Biochemist: The target is the flagellar protein FlgN from a Poribacteria bacterium, possibly just one domain: MEKDLNLLRNLIEVAHQQTGLMLQAVEAEETKTLLRLLKGREAILSRIAKLMREIDEIPADILNRLRVIAKLNQTLLRGIGLKRREIAEIMAKNDIAGKMASKYKGEKGETFPMFIDISVG

The starting binder is a nanobody: QVKLQESGGGLVQPGGSLRLSCASSVPLDSNISMGWYRQAPGKQRELVAGIAGPDITFYADSVKGRFTISRDDAKNTVFLQMNSLTTEDTAVYYCNAIKLYRAGYSSYWGQGTQVTVSS

Folding the sequences together gives this model.
Amino acid sequence: MEKDLNLLRNLIEVAHQQTGLMLQAVEAEETKTLLRLLKGREAILSRIAKLMREIDEIPADILNRLRVIAKLNQTLLRGIGLKRREIAEIMAKNDIAGKMASKYKGEKGETFPMFIDISVG
Amino acid sequence: QVKLQESGGGLVQPGGSLRLSCASSVPLDSNISMGWYRQAPGKQRELVAGIAGPDITFYADSVKGRFTISRDDAKNTVFLQMNSLTTEDTAVYYCNAIKLYRAGYSSYWGQGTQVTVSS
């Protein structure tokens, strides 16, 4: 139905805008803020996935928009990885290995969910 | 290129209010995410609030409930309403824009506006 497609387009636009805010959080090294935005975007992506399963033929404009979000998500993941590596290098220089290994290892969202896979064909 | 101009900073007593403005040289469309950052002397710059769409916002824990970010797309301007200010809010406040492209982004910064909370 056209109503479902309009909702889908709106939700995709929300996810796109959330990705922009997440990039600001990565630039600012605000890990707690980034994790909150991630949780919020995951909820939106779940609604998108549910709607897409109920639609027989998804228009190309919607698929192209999802591909943009997926590419920006890869950029986001690279930014997160780079900042964690820089932190590890600084801390190794200060020889606080036991404490920093514990802190570095596990208590921040080490797994960034890749919720949408829009690879076709 | 995006140019950003902050205004509205100044000296205010604890408990007071200020409203910061950030004017953008380009339209604020769905590809633009705006943020307010602050930097106190001797500290790293921290993200205070952000806005991507009219209802898509976030706030740092330290300002939640006291600060409100908003945007006026017709004026290409983002605002930060700061209430119940304390001396801990003293900083230079910077406006930032993240412009999204197909596979990447660019980041643009204003020059900053000083906010001083002092008796």

With each chain numbered sequentially, how does it sit?

Structural biologist: All structures and binding effects here are computed predictions, not experimental findings. The nanobody lies against a largely helical surface. In CDR1, Ser30 hydrogen-bonds to target Glu13, and Ser33 to Gln24. CDR2 covers target Val14, Gln17, Leu21 and Thr33, while CDR3 reaches His16, Leu23, Glu27 and Leu72. Framework Asp61 forms salt bridges with target Lys32 and Arg36.

Biochemist: The first trial is G35V, where CDR1's Gly35 grazes target Gln24.

Structural biologist: It ranks far worse, with no reliable pose. There may be no room for valine's branched side chain.

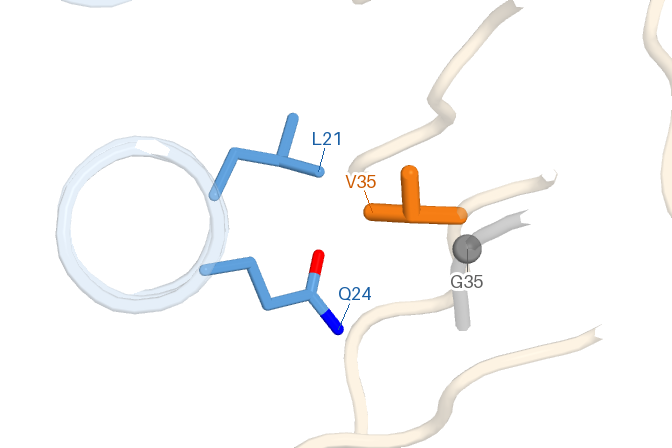
G35V beside target Leu21 and Gln24, with the old side chain gray, the new one orange and target residues blue. These views use one predicted model apiece and draw its polar contacts as dashes; the discussion ignores those that don't recur across predictions.

Biochemist: What about A52S+L100F? Ala52 in CDR2 rests on target Gln17 and Leu21, and Leu100 in CDR3 on His16, Gly20 and Leu72.

Structural biologist: The pair ranks far lower and cannot be placed confidently. A hydroxyl beside leucine or an oversized ring could be responsible.

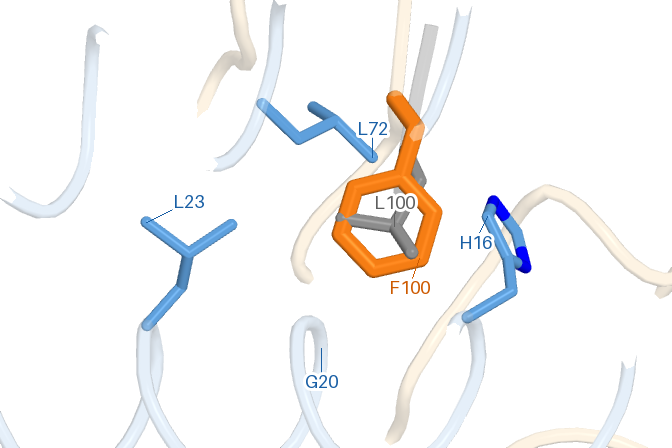
L100F with target His16, Gly20, Leu23 and Leu72.

Biochemist: Y105W+S107G changes CDR3. Tyr105 lies against target Leu23, Glu27 and Thr75 and hydrogen-bonds to Glu27, which Ser107 only brushes.

Structural biologist: This is computed to be strongly unfavorable. No dependable pose emerges, so contacts cannot say whether the larger ring, the flexible glycine or their combination matters.

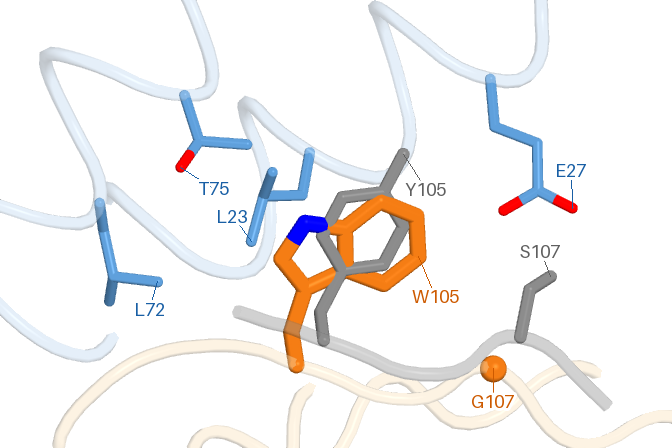
Y105W+S107G near target Leu23, Glu27, Leu72 and Thr75.

Biochemist: And Y59L? Tyr59 in CDR2 hardly reaches target Arg36.

Structural biologist: It ranks better and becomes the parent sequence. Leu59 makes no lasting target contact, but binder Ser30 now packs against Gln17, Ile56 against Gln18, and Asn31 hydrogen-bonds to His16. Framework Glu46 also moves clear of the like-charged target Glu30. The benefit seems indirect, perhaps a shift in seating.

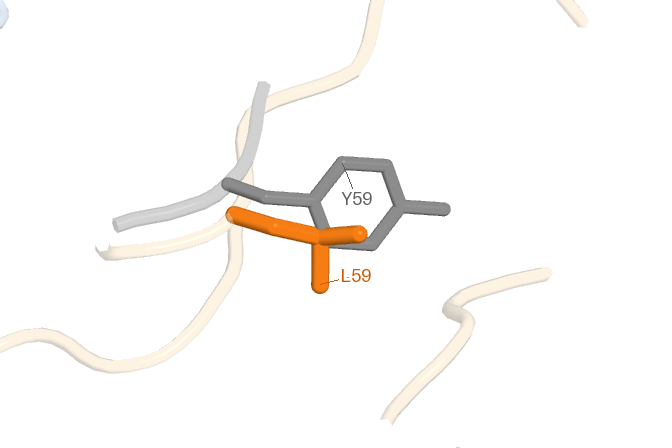
Y59L, with no target residue near enough to draw.

Biochemist: Next is A103S. Ala103 in CDR3 touches target Lys71, and its backbone hydrogen-bonds to Thr75.

Structural biologist: The ranking is about the same. Serine keeps the Lys71 contact without the Thr75 bond, suggesting that bond is dispensable.

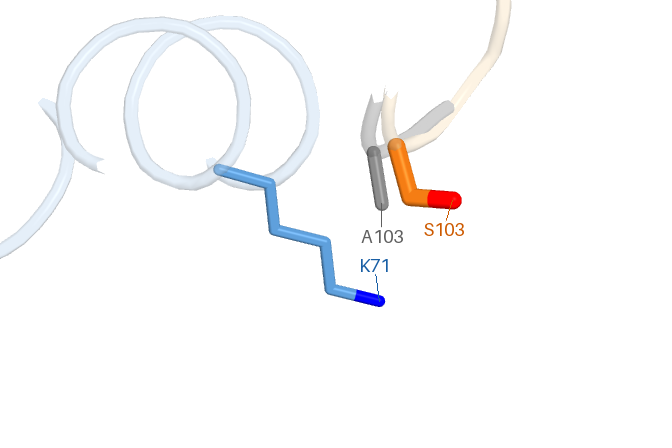
A103S beside target Lys71.

Biochemist: How does M34L fare? Met34 in CDR1 skims target Gln24.

Structural biologist: It ranks level with the parent sequence. Leucine is equally marginal, probably because this side chain faces the nanobody's core.

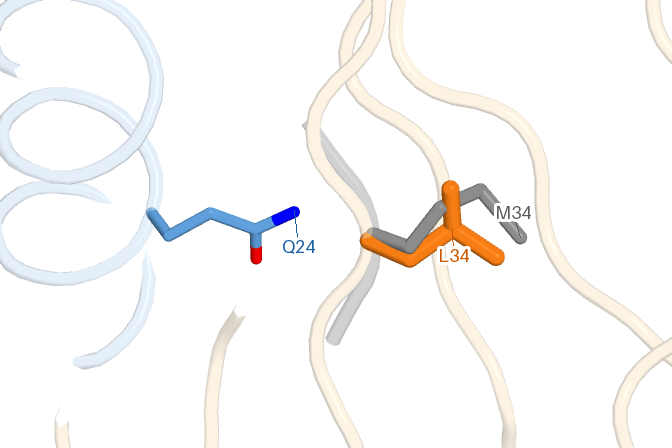
M34L near target Gln24.

Biochemist: And M34R+S107V, at positions in light contact with target Gln24 and Glu27 respectively?

Structural biologist: Essentially neutral, so the parent sequence stays. Arg34 remains peripheral and Val107 packs against Glu27. Binder Ser33 gains hydrogen bonds while Ala52 loses its backbone bond to Gln17, so the changes may cancel.

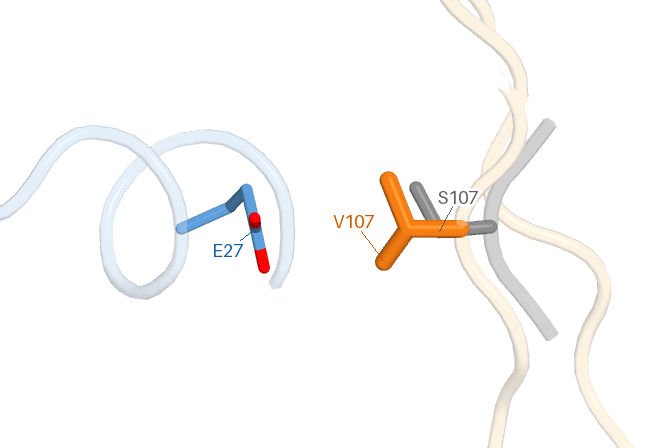
S107V beside target Glu27.

Biochemist: S30Q lengthens a CDR1 residue that hydrogen-bonds to target Glu13 and also touches Gln17.

Structural biologist: That ranks worse. Gln30 trades those contacts for a backbone bond to His16, and binder Asn31 and Ala52 lose their bonds to His16 and Gln17. Short serine apparently fits better this close to the helix.

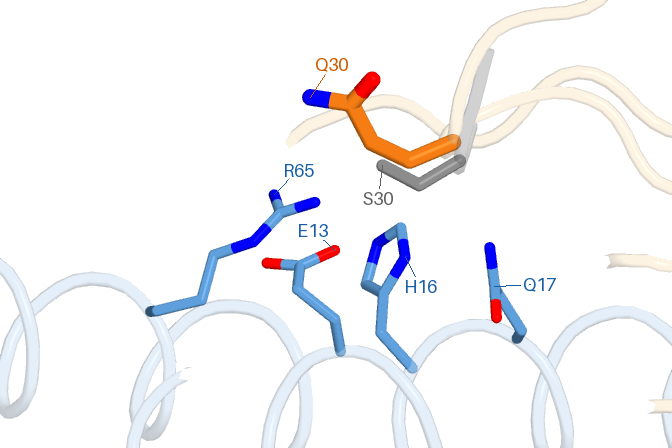
S30Q with target Glu13, His16, Gln17 and Arg65.

Biochemist: What happens with I98G? Ile98 in CDR3 sits against target Leu23 and Gln24.

Structural biologist: The design ranks far lower. Glycine scarcely meets Gln24, and the bonds from binder Tyr105 to Glu27 and Asn31 to His16 disappear. In this parent sequence, isoleucine's bulk seems to support neighboring contacts.

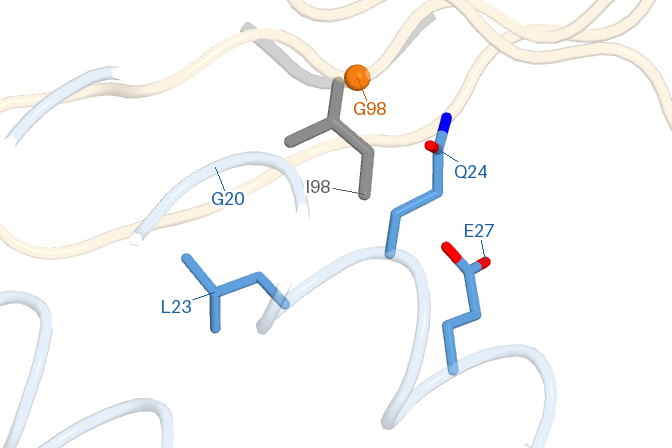
I98G facing target Gly20, Leu23, Gln24 and Glu27.

Biochemist: And I98S, replacing that same isoleucine?

Structural biologist: It is computed to be highly unfavorable too. Serine only grazes Gln24, while binder Ala103 loses its packing against Lys71 and Tyr105 against Glu27. A small polar group evidently cannot supply the hydrophobic contact here.

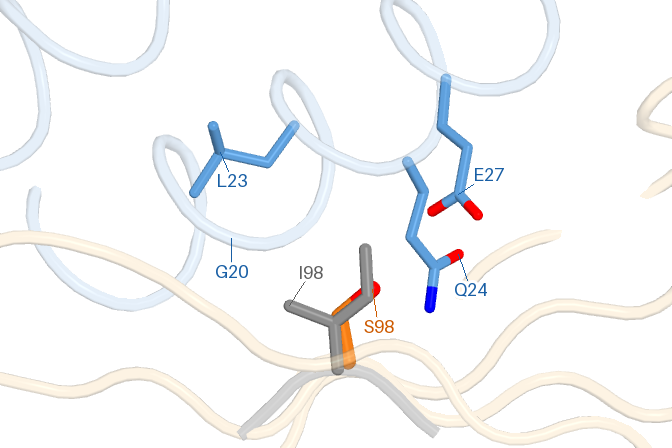
I98S facing target Gly20, Leu23, Gln24 and Glu27.

Biochemist: F58Y adds a hydroxyl to the CDR2 ring resting on target Thr33.

Structural biologist: It ranks lower. Tyrosine still meets Thr33 but gains no hydrogen bond, and binder Ser30 loses its packing against Gln17. The contacts offer little explanation.

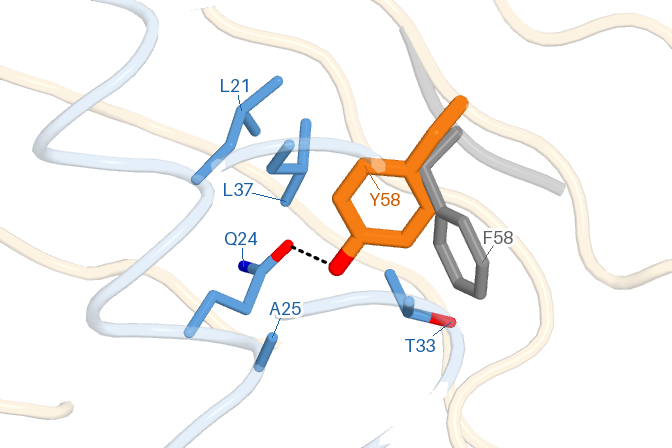
F58Y among target Leu21, Gln24, Ala25, Thr33 and Leu37.

Biochemist: What about G53F, where CDR2's Gly53 just brushes target Gln17?

Structural biologist: Far worse in the ranking, with no trustworthy pose. A large, rigid ring probably cannot fit so near the helix.

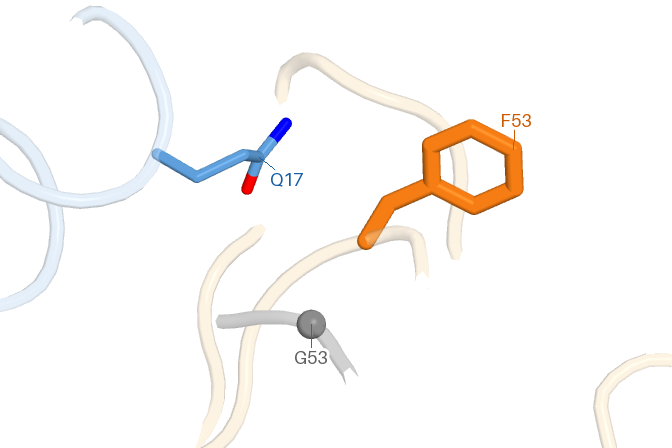
G53F beside target Gln17.

Biochemist: F58N+L100I replaces the ring on target Thr33 and the leucine against His16, Gly20 and Leu72.

Structural biologist: The pair ranks higher and is carried forward. Asn58 hydrogen-bonds to Arg36, and Ile100 packs against His16, Leu23 and Leu72. Binder Met34 gains a backbone bond to Gln24, while Ser33 and Asn96 lose bonds there. An amide suits arginine and isoleucine suits the leucines, but neither mutation can be credited alone.

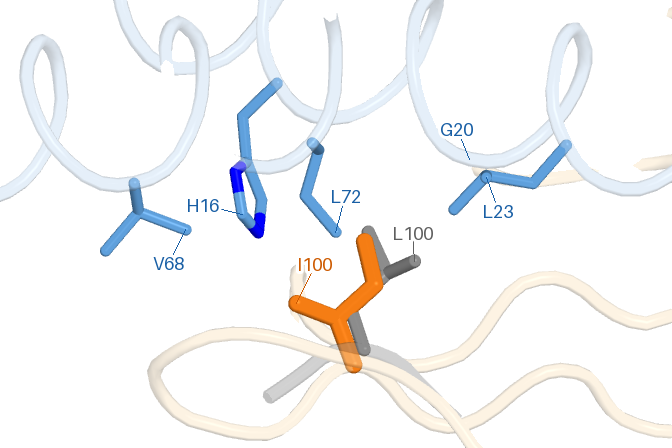
L100I with target His16, Gly20, Leu23, Val68 and Leu72.

Biochemist: Then S33A+G53N? Binder Ser33 lies on target Gly20, and Gly53 is at the edge of Gln17.

Structural biologist: The ranking barely moves. Ala33 keeps the Gly20 contact, and Asn53 packs against and hydrogen-bonds to Gln17. A modest polar residue seems to fit where phenylalanine did not, though the pair brings no net gain.

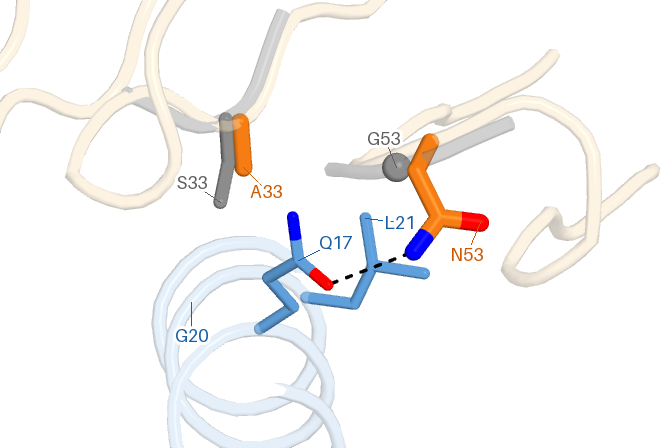
S33A+G53N near target Gln17, Gly20 and Leu21.

Biochemist: Consider G104D+Y105W in CDR3. Gly104 skims target Leu72, and Tyr105 still contacts Leu23, Glu27 and Thr75.

Structural biologist: It ranks about the same. Asp104 stays peripheral, and Trp105 keeps Leu23 and Thr75 but loses Glu27. Tryptophan can therefore be accommodated, and its earlier poor showing may reflect S107G or the different parent sequence.

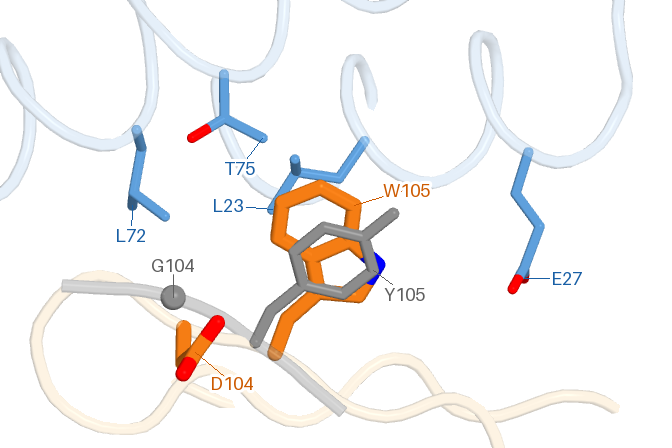
G104D+Y105W near target Leu23, Glu27, Leu72 and Thr75.

Biochemist: And S33T+D55G? Binder Ser33 touches target Gly20, while Asp55 in CDR2 has no persistent contact.

Structural biologist: This is computed to be favorable and becomes the parent sequence. Thr33 packs against Gly20, Leu21 and Gln24, plausibly through its extra methyl group. Gly55 stays off the target but might ease the loop's turn, so either mutation could contribute.

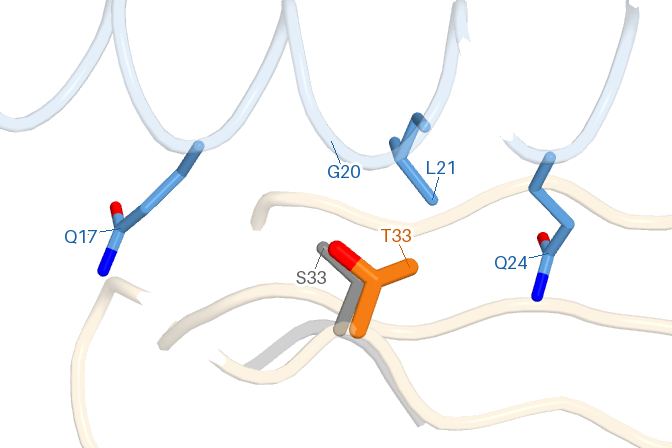
S33T against target Gln17, Gly20, Leu21 and Gln24.

Biochemist: What does I98G do in this parent sequence, where Ile98 still meets target Leu23 and Gln24?

Structural biologist: This time the ranking is roughly unchanged, and isoleucine stays. Gly98 has no stable contact, binder Ile100 loses His16, and Tyr105 loses Glu27. Those losses don't explain the tolerance; perhaps the mutations adopted since lessen the reliance on Ile98.

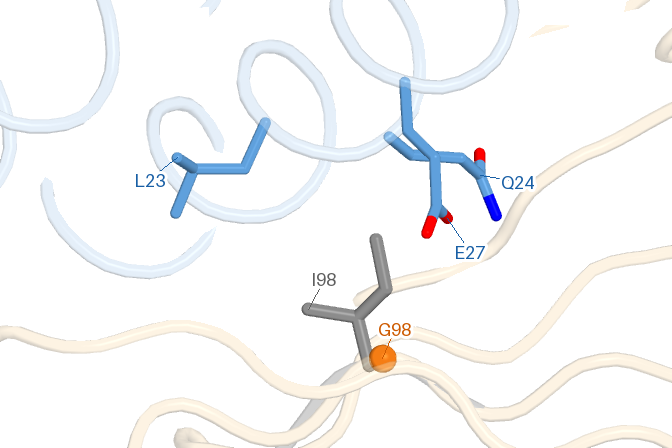
I98G near target Leu23, Gln24 and Glu27.

Biochemist: How about L59G+I100S? Leu59 now grazes target Arg36, and Ile100 covers His16, Leu23 and Leu72.

Structural biologist: The combination ranks worse. Gly59 remains marginal, Ser100 retains only Leu72, and binder Asn31 loses its His16 bond. Reduced hydrophobic packing is a likely cause, though glycine may also loosen CDR2.

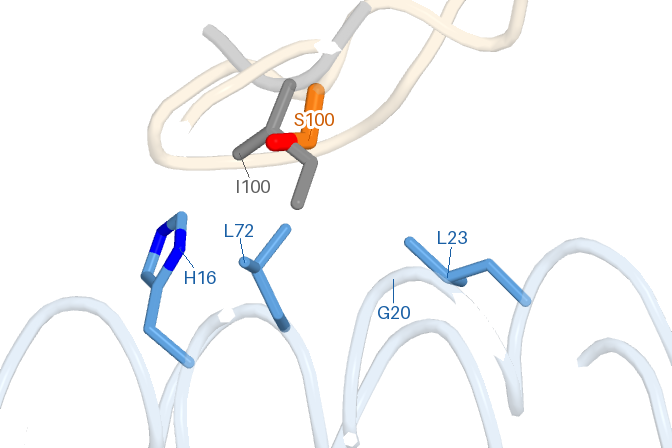
I100S with target His16, Gly20, Leu23 and Leu72.

Biochemist: Which design comes out best overall?

Structural biologist: The one carrying S33T+D55G+F58N+Y59L+L100I, which ranks far better than the start and has a confidently predicted interface: QVKLQESGGGLVQPGGSLRLSCASSVPLDSNITMGWYRQAPGKQRELVAGIAGPGITNLADSVKGRFTISRDDAKNTVFLQMNSLTTEDTAVYYCNAIKIYRAGYSSYWGQGTQVTVSS

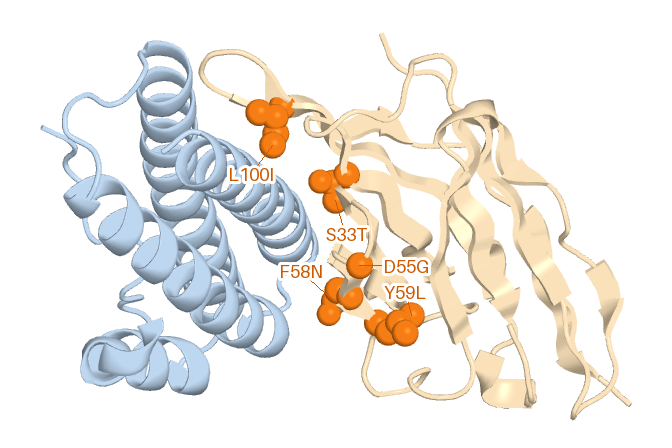
The final complex, with the target pale blue, the binder pale orange and side chains that differ from the start as orange spheres.

Biochemist: So what does this target want from a binder?

Structural biologist: The predictions favor compact side chains along the target helix from Glu13 to Ala28. Binder Thr33, Ala52 and Ile56 gather around target Leu21, while Ile98, Ile100 and aromatic Tyr105 cover Leu23, with Ile100 also reaching Leu72. Short polar residues supply hydrogen bonds: binder Ser30 to Glu13, Asn31 to His16 and Asn58 to Arg36. Leucine is preferred over tyrosine at binder position 59, apparently indirectly. The support for Thr33, Gly55, Asn58 and Ile100 comes from paired mutations.

On the binder, the predictions argue against valine at 35, phenylalanine at 53, glutamine at 30 and tyrosine at 58. Both phenylalanine and serine at 100 are suspect, though each appears only with another mutation. Shrinking Ile98 is risky, with a cost that depends on the surrounding sequence.